The target is a glyoxalase/bleomycin resistance protein/dioxygenase superfamily protein.

Target sequence: MTIRRVVPDIRCDDLDGSRRFYGLLGFVEVMNLGWVTTLASPSNPTAQLTLMGEDATAAVHPDMSIEVDDVDAVYATVVAAGAEIVHPLQDEEWGVRRFFVRDPNGQVVNVVGHL

Starting nanobody, numbered sequentially along the chain: QVQLQESGGGLVQAGGSLRLSCAASERISDLYAVGWFRQGPGKEREFAAAIIIRVGFTYYADSVKGRFTISRDNDKNTVYLQMNSLKPDDTAVYYCAAQRKVSLWVQIEAYDYDYWGQGTQVTVSS

Modelled complex:
Amino acid sequence: MTIRRVVPDIRCDDLDGSRRFYGLLGFVEVMNLGWVTTLASPSNPTAQLTLMGEDATAAVHPDMSIEVDDVDAVYATVVAAGAEIVHPLQDEEWGVRRFFVRDPNGQVVNVVGHL
Amino acid sequence: QVQLQESGGGLVQAGGSLRLSCAASERISDLYAVGWFRQGPGKEREFAAAIIIRVGFTYYADSVKGRFTISRDNDKNTVYLQMNSLKPDDTAVYYCAAQRKVSLWVQIEAYDYDYWGQGTQVTVSS
């Protein structure tokens, strides 16, 4: 099992305003699916973050995404450990398989893989 | 499904320049990303450069930053890698890679790409 990347997820009421703000810090848009936009640093492209508006498919928004090579194996591990699942393991129509789990501090982690 | 063909490799003296081409079997405007990876003798395949096609965002490994430039020509259905100030350490087989599906995040690892060309050899003599 390999963690591929960790990306902060930022809840935004104003996606355009947030995009402009992070632009001041040197980020540029690299992906936009409407409700979710990914910004990355041109000088260090692994420095990236996700701006998130309303996700109609989830009751909570995540604080960070952890992309893994085997989402199902991670799911089985955290369930066996008694962790709180706050979004069910499922495929999403934009091409990912994910679940959300709450950490001991109340943070919501989006555990995700691309299909 | 997506067929990729590299060309432009060869032997070049240190300090020289070379331009690689990657021709795609379908329109590159239908692809999410196209990248270049390389594999030196006895080494693992490593990321060199990529472009996110729709937005034109380009990104590079630190080892080639400032010396290599990735670009595209949609009319010719081709992605290019311009390699300047070549060093013996740049000797490798260079592979074109592509991803059709939109990814949430920037892709710098070989496992992020589903389609691969056969590679073209670049040899930089001292």

The structures and binding effects described here may be plausible, but they are computed predictions, not measurements.

## Variant 1

Problem: Do Y59L in CDR2 and Y111E in CDR3 weaken or strengthen predicted binding?

Solution: Neither; it holds steady, and the starting design remains the parent sequence. Leu59 rests against the target's Pro45 as tyrosine does, but Glu111 gives up the tyrosine's contact with target Arg4. The binder's Glu109 forms salt bridges to target Arg4 and Arg5, while its Asp112 loses the bridge to Arg5. These gains and losses may cancel.

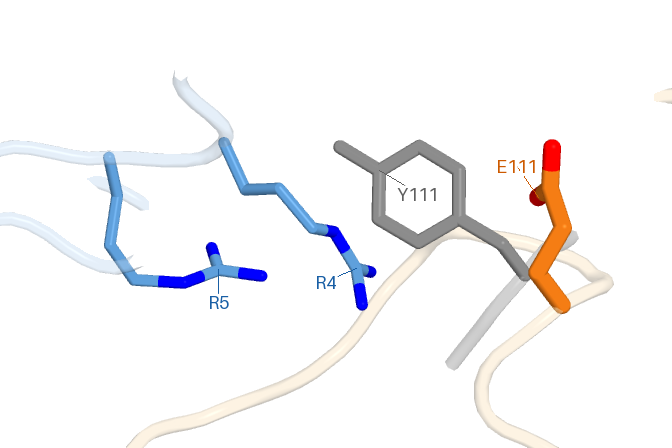
Y111E beside target Arg4 and Arg5, with the old side chain in gray, the new one in orange and target residues in blue. These views use one predicted model apiece and draw its polar contacts as dashes; a bond that most other predictions lack is treated as absent in the text.

## Variant 2

Problem: Would I52L in CDR2, with Q99R and Q107G in CDR3, make the nanobody bind any differently from the parent sequence?

Solution: Yes, it is predicted to bind more strongly, and all three mutations carry forward. Leu52 keeps the hydrophobic contact with target Val30, which the binder's Val106 now reaches in place of Gln48. Gly107, like the glutamine, only grazes target Arg5. Arg99 brings a like charge near Arg5, but the binder's Asp112 escapes one at target Glu67. Glycine may let the loop settle better, though no mutation can be credited alone.

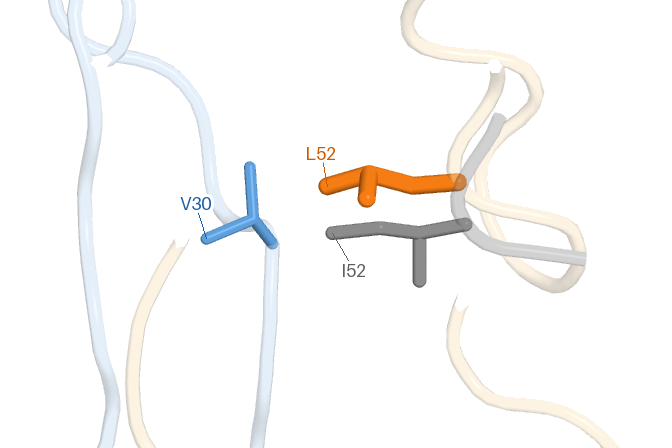
I52L beside target Val30.

## Variant 3

Problem: Could L104M and G107R, both in CDR3, boost binding?

Solution: No, they are predicted to reduce it, so the parent sequence stays. Leu104 nestles among target Met31, Val96 and His114, with backbone hydrogen bonds to Thr38 and His114. Met104 shifts to Val36 and retains only the Thr38 bond. Arg107 gains a salt bridge to target Glu67 but crowds the positive Arg5, and the binder's Trp105 loses its hydrogen bond to target Thr50. The new bridge apparently cannot repay the disturbance.

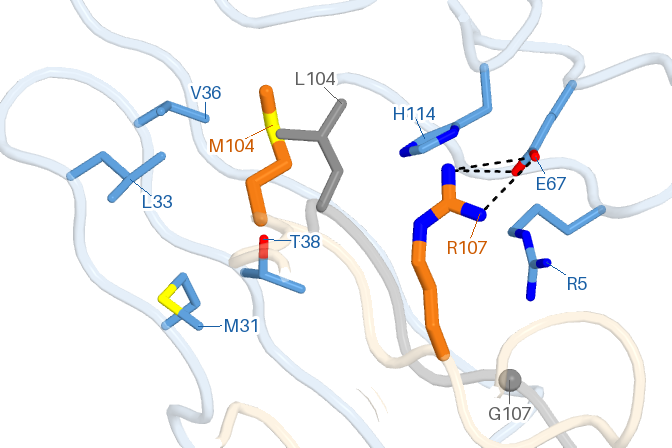
L104M and G107R among target Arg5, Met31, Val36, Thr38, Glu67 and His114.

## Variant 4

Problem: In terms of binding, is the CDR3 variant V102P/Y111F an improvement or a regression?

Solution: A predicted improvement, and it becomes the parent sequence. Phe111 lies against target Arg4 as tyrosine does, and Pro102, like valine, is at the fringe of the interface. The neighbouring Ser103 gains packing against target His114. Proline restricts the backbone and may steady the loop, although the modest contact changes do not establish a cause.

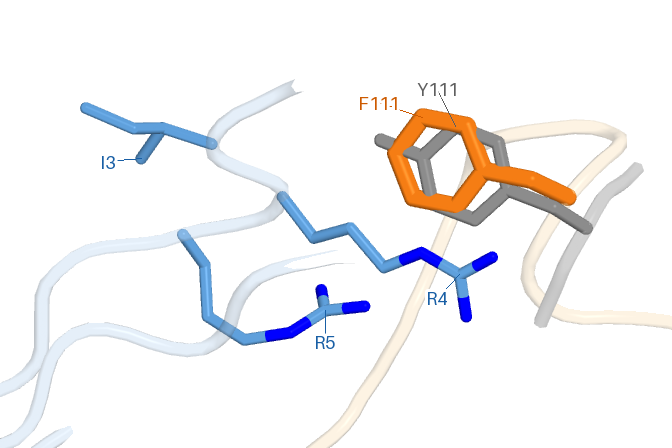
Y111F beside target Ile3, Arg4 and Arg5.

## Variant 5

Problem: Do L52Y in CDR2 and G107S in CDR3 weaken or strengthen binding?

Solution: They weaken it greatly in the prediction, and neither is kept. Leu52 brushes target Val30 in the parent sequence, whereas Tyr52 finds no lasting partner. Ser107 adds a hydrogen bond to target Arg5, but the binder's Asp112 again approaches the negative target Glu67. Such small changes hardly explain the loss; a bulky ring at 52 or the removal of glycine may strain the loops.

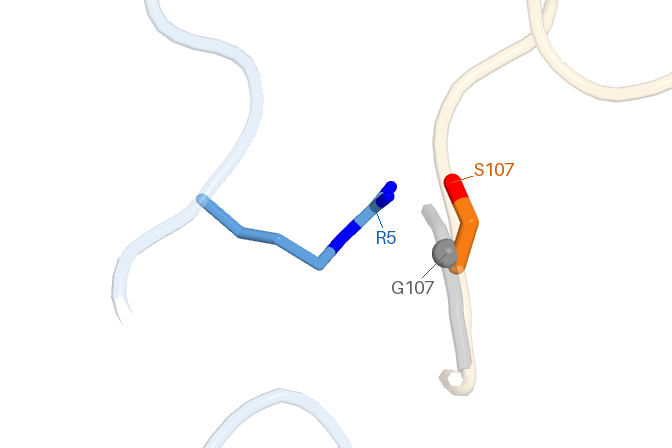
G107S beside target Arg5.

## Variant 6

Problem: Would Y59P in CDR2 and G107D in CDR3 change how the nanobody binds?

Solution: Yes, it is expected to bind more weakly, and the parent sequence stands. Pro59 still meets target Pro45, but Asp107 forms no salt bridge with the nearby target Arg5. The binder's Ser103 and Leu104 both lose their packing against target His114, suggesting a displaced CDR3. Every replacement of Gly107 so far accompanies a decline, though always alongside another mutation.

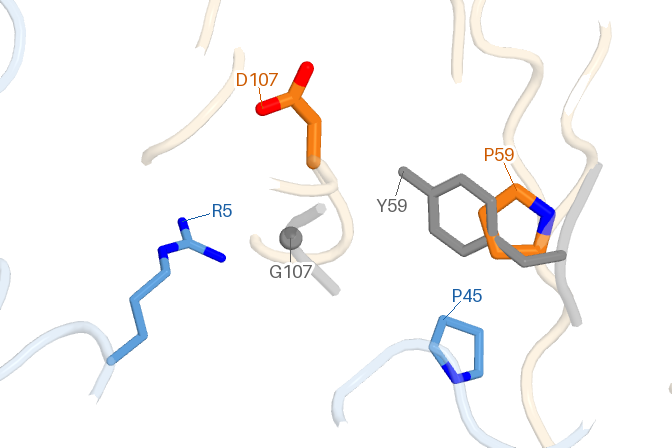
Y59P and G107D with target Pro45 and Arg5.

## Variant 7

Problem: Could F57Y in CDR2, with L104F and F111L in CDR3, boost binding?

Solution: No, modelled binding falls sharply, and all three are dropped. Tyr57 gains a hydrogen bond to the backbone of target Ser41 but loses Pro45. Phe104 keeps its backbone bonds, yet its ring lies against target Leu33, Val36 and Trp94 instead of Met31, Val96 and His114. Leu111 still contacts target Arg4, which gains salt bridges from the binder's Glu109 and Asp112. As with methionine, the shift at 104 suggests that leucine's shape matters beyond its hydrophobicity.

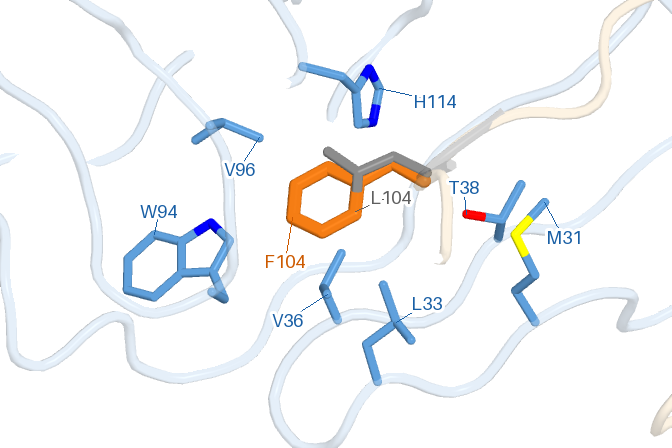
L104F among target Met31, Leu33, Val36, Thr38, Trp94, Val96 and His114.

## Variant 8

Problem: Is the variant with L52I in CDR2 and R99Y in CDR3 an improvement or a regression in binding?

Solution: A large predicted regression, so the parent sequence is retained. Ile52 skims target Val30 just as leucine does, and Tyr99 loses the arginine's faint contact with target His114. Elsewhere, the binder's Phe57 and Val106 both come away from target Pro45. The mutated residues hardly touch the target, so they may act indirectly by positioning the loops.

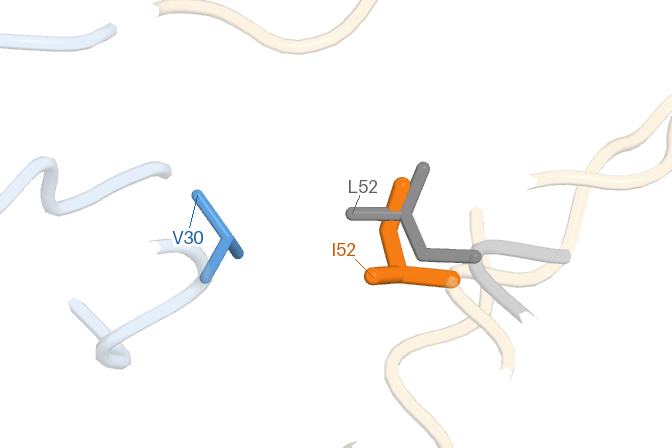
L52I beside target Val30.

## Variant 9

Problem: Do Y59M in CDR2 and F111Y in CDR3 weaken or strengthen binding?

Solution: They strengthen predicted binding, and both enter the parent sequence. The restored Tyr111 lies along target Arg4 and now also hydrogen-bonds to its backbone, something phenylalanine's side chain cannot do. Met59 preserves the contact with target Pro45, and the binder's Phe57 extends its reach to target Ser41. Either mutation could be responsible.

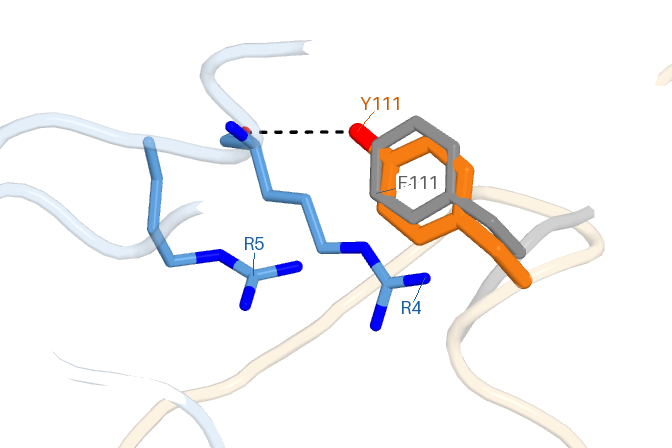
F111Y beside target Arg4 and Arg5.

## Variant 10

Problem: Would S103E and I108V, both in CDR3, make any difference to binding?

Solution: Yes, computed binding is weaker, and neither is adopted. Glu103 still touches target His114 but lacks serine's hydrogen bond to it. Val108 keeps isoleucine's contact with target Thr46 using a smaller side chain. The missing hydrogen bond is the most visible candidate for the loss.

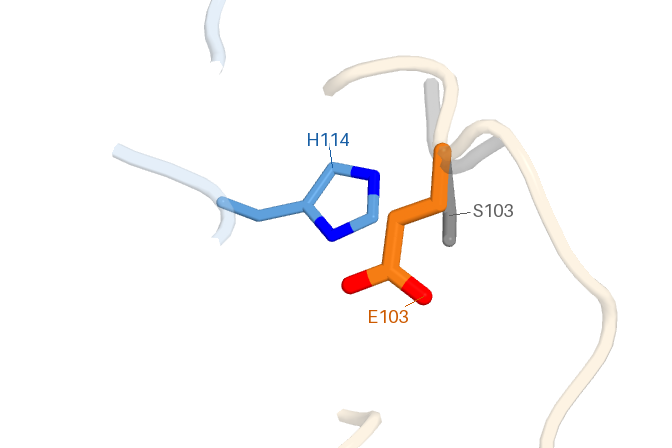
S103E beside target His114.

## Variant 11

Problem: Could V55T in CDR2 and Y111E in CDR3 boost binding?

Solution: No, they are expected to lower it, leaving the parent sequence in place. Thr55, like valine, only brushes target Val30. Glu111 forfeits both the packing and the backbone hydrogen bond at target Arg4, and the binder's Phe57 loses target Ser41. The binder's Asp112 does bridge to Arg4, apparently without making up the difference. Glutamate may cost more here than in variant 1 because this tyrosine has a hydrogen bond to lose.

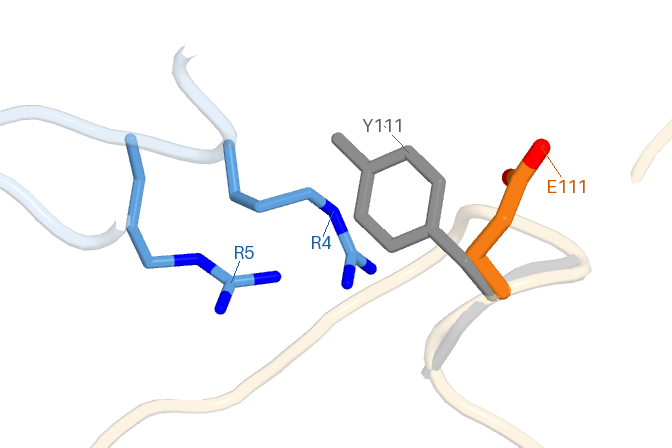
Y111E beside target Arg4 and Arg5.

## Variant 12

Problem: For binding, is M59Q in CDR2 with W105A in CDR3 an improvement or a regression?

Solution: A severe predicted regression, and it is discarded. The variant cannot be placed reliably on the target, so its contacts are unknown. In the parent sequence, Met59 touches target Pro45, while Trp105 fills a site formed by target Arg5, Val7, Gln48, Ser65, Glu67, Val112 and His114 and hydrogen-bonds to Thr50. Alanine cannot fill that space, making the loss of tryptophan the likelier cause.

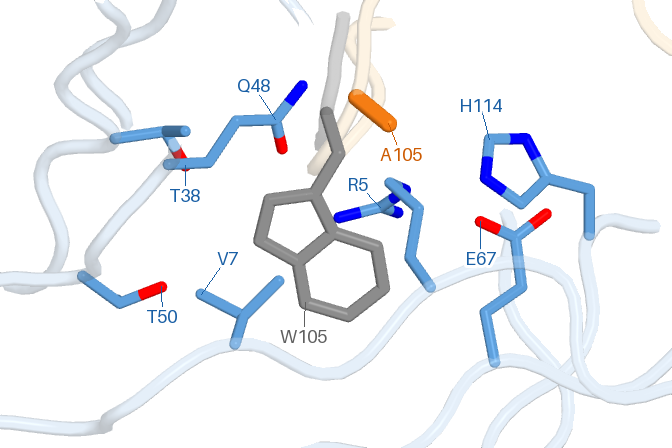
W105A among target Arg5, Val7, Thr38, Gln48, Thr50, Glu67 and His114.

## Variant 13

Problem: Do the CDR3 mutations S103G, I108L and Y111T weaken or strengthen binding?

Solution: They weaken modelled binding substantially, and none carries forward. Gly103 has no side chain to hydrogen-bond with target His114, Thr111 scarcely reaches target Arg4, and the binder's Leu104 loses target Met31. Leu108 still meets target Thr46. New contacts, including a salt bridge from the binder's Glu109 to Arg4, seem a poor exchange for the loosened hold on both His114 and Arg4.

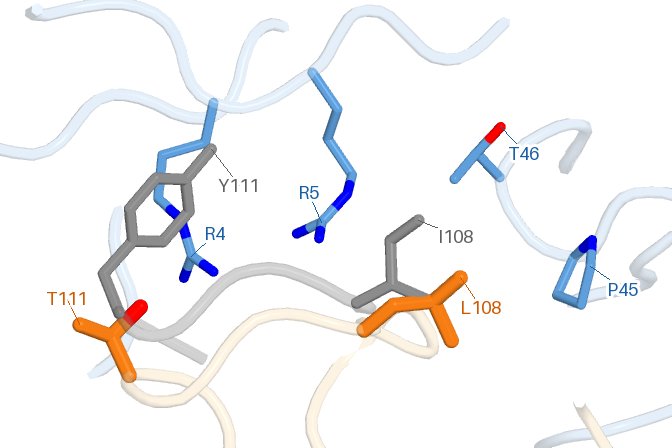
Y111T and I108L with target Arg4, Arg5, Pro45 and Thr46.

## Variant 14

Problem: Would P102I and S103R in CDR3 leave the nanobody binding any differently?

Solution: No, predicted binding is essentially the same, and the parent sequence is kept. Ile102 gains hydrophobic contact with target Met31 and Leu33. Arg103 preserves the hydrogen bond to target His114 and adds a salt bridge to Glu67, but sits near the positive Arg5. The binder's Tyr111 also loses its bond to the target Arg4 backbone. Keeping the His114 bond may be why this variant holds up where those with glutamate or glycine at 103 do not.

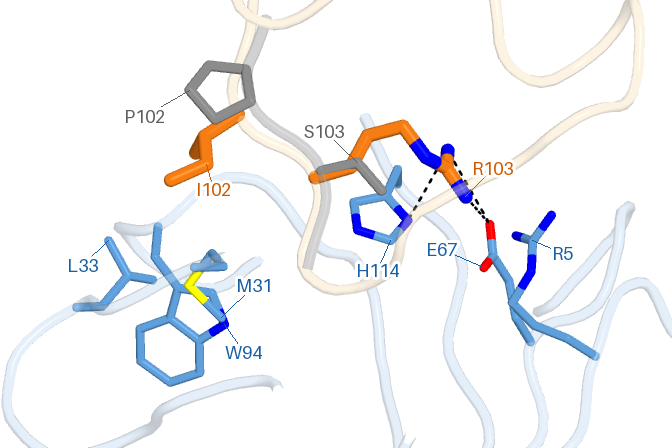
S103R and P102I among target Arg5, Met31, Leu33, Glu67, Trp94 and His114.

## Variant 15

Problem: Could Y111E and D112E in CDR3 boost binding?

Solution: No, the prediction is weaker binding, and both are set aside. Glu112 maintains aspartate's salt bridge to target Arg5, and the binder's Val106 gains a backbone hydrogen bond to that arginine. Glu111, however, again makes only glancing contact with target Arg4. An opposite charge appears to offer less here than tyrosine's ring and hydrogen bond.

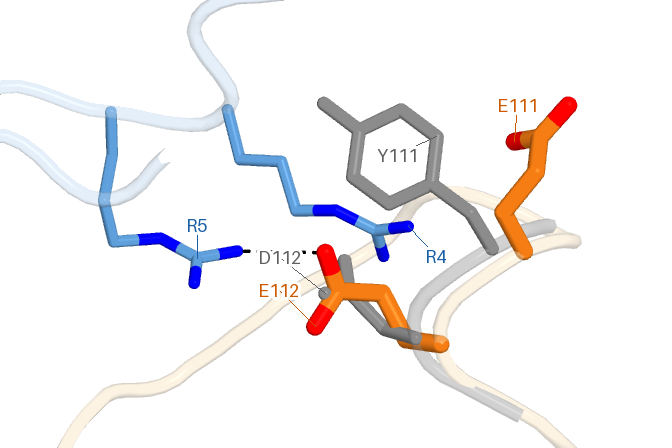
D112E and Y111E beside target Arg4 and Arg5.

## Variant 16

Problem: In terms of binding, is the CDR3 variant W105H/Y111E an improvement or a regression?

Solution: A large predicted regression, so the parent sequence is unchanged. His105 retains target Arg5, Val7 and His114 and hydrogen-bonds to Glu67, but loses Gln48, Ser65, Val112 and the bond to Thr50. Glu111 once more gives up tyrosine's hold on target Arg4. The drop exceeds those of the other Y111E variants, suggesting that histidine is too small for the tryptophan's site.

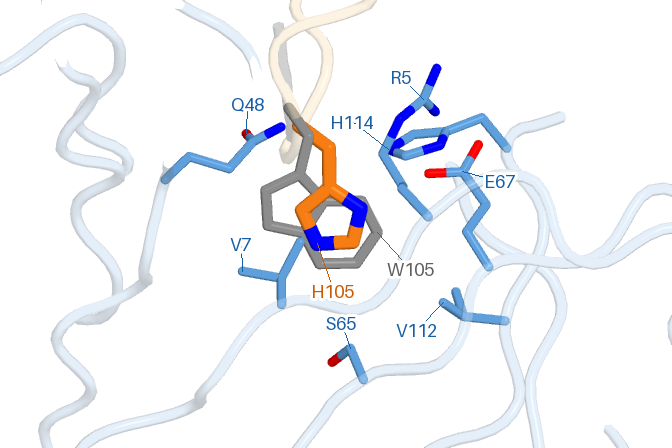
W105H among target Arg5, Val7, Gln48, Ser65, Glu67, Val112 and His114.

## What the target favors

The best design is variant 9, which differs from the start by I52L, Y59M, Q99R, V102P and Q107G. It is predicted to bind far better than the starting nanobody, with a confidently modelled interface.

Final sequence: QVQLQESGGGLVQAGGSLRLSCAASERISDLYAVGWFRQGPGKEREFAAAILIRVGFTMYADSVKGRFTISRDNDKNTVYLQMNSLKPDDTAVYYCAARRKPSLWVGIEAYDYDYWGQGTQVTVSS

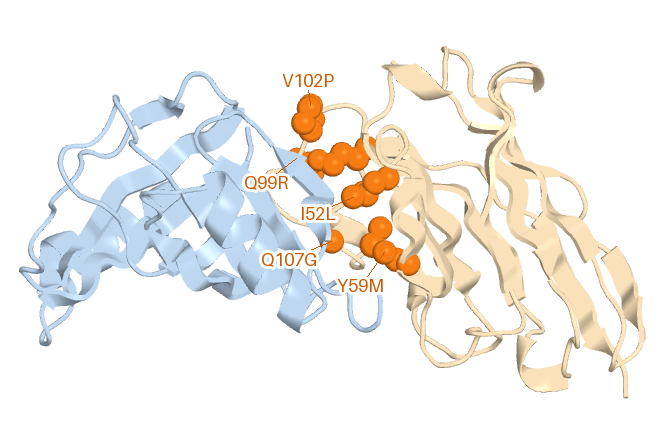
The final complex, with the target in pale blue, the binder in pale orange and side chains that differ from the start as orange spheres.

The predictions favor an interface centred on CDR3, with tryptophan at 105 filling the site around target Val7 and bonding to Thr50. Beside it, they favor leucine at 104 against target Met31 and Val96, and a residue at 103 that hydrogen-bonds to target His114. Tyrosine at 111 suits target Arg4, and an acidic residue at 112 pairs with target Arg5.

Hydrophobic binder residues Leu52, Phe57, Met59, Val106 and Ile108 cover the patch around target Val30, Pro45 and Thr46, while framework Lys65 bonds to the backbone of target Ser43. The binder's Arg99, Pro102 and Gly107 make little contact and may help by shaping the loop.

The predictions argue against shrinking Trp105, replacing Leu104 or Gly107, and trading an existing snug contact for charge alone. Target Arg5 and Glu67 lie close together, so an arginine that reaches the glutamate also meets a like charge. Since the mutations always come in combination, each of these preferences is an inference.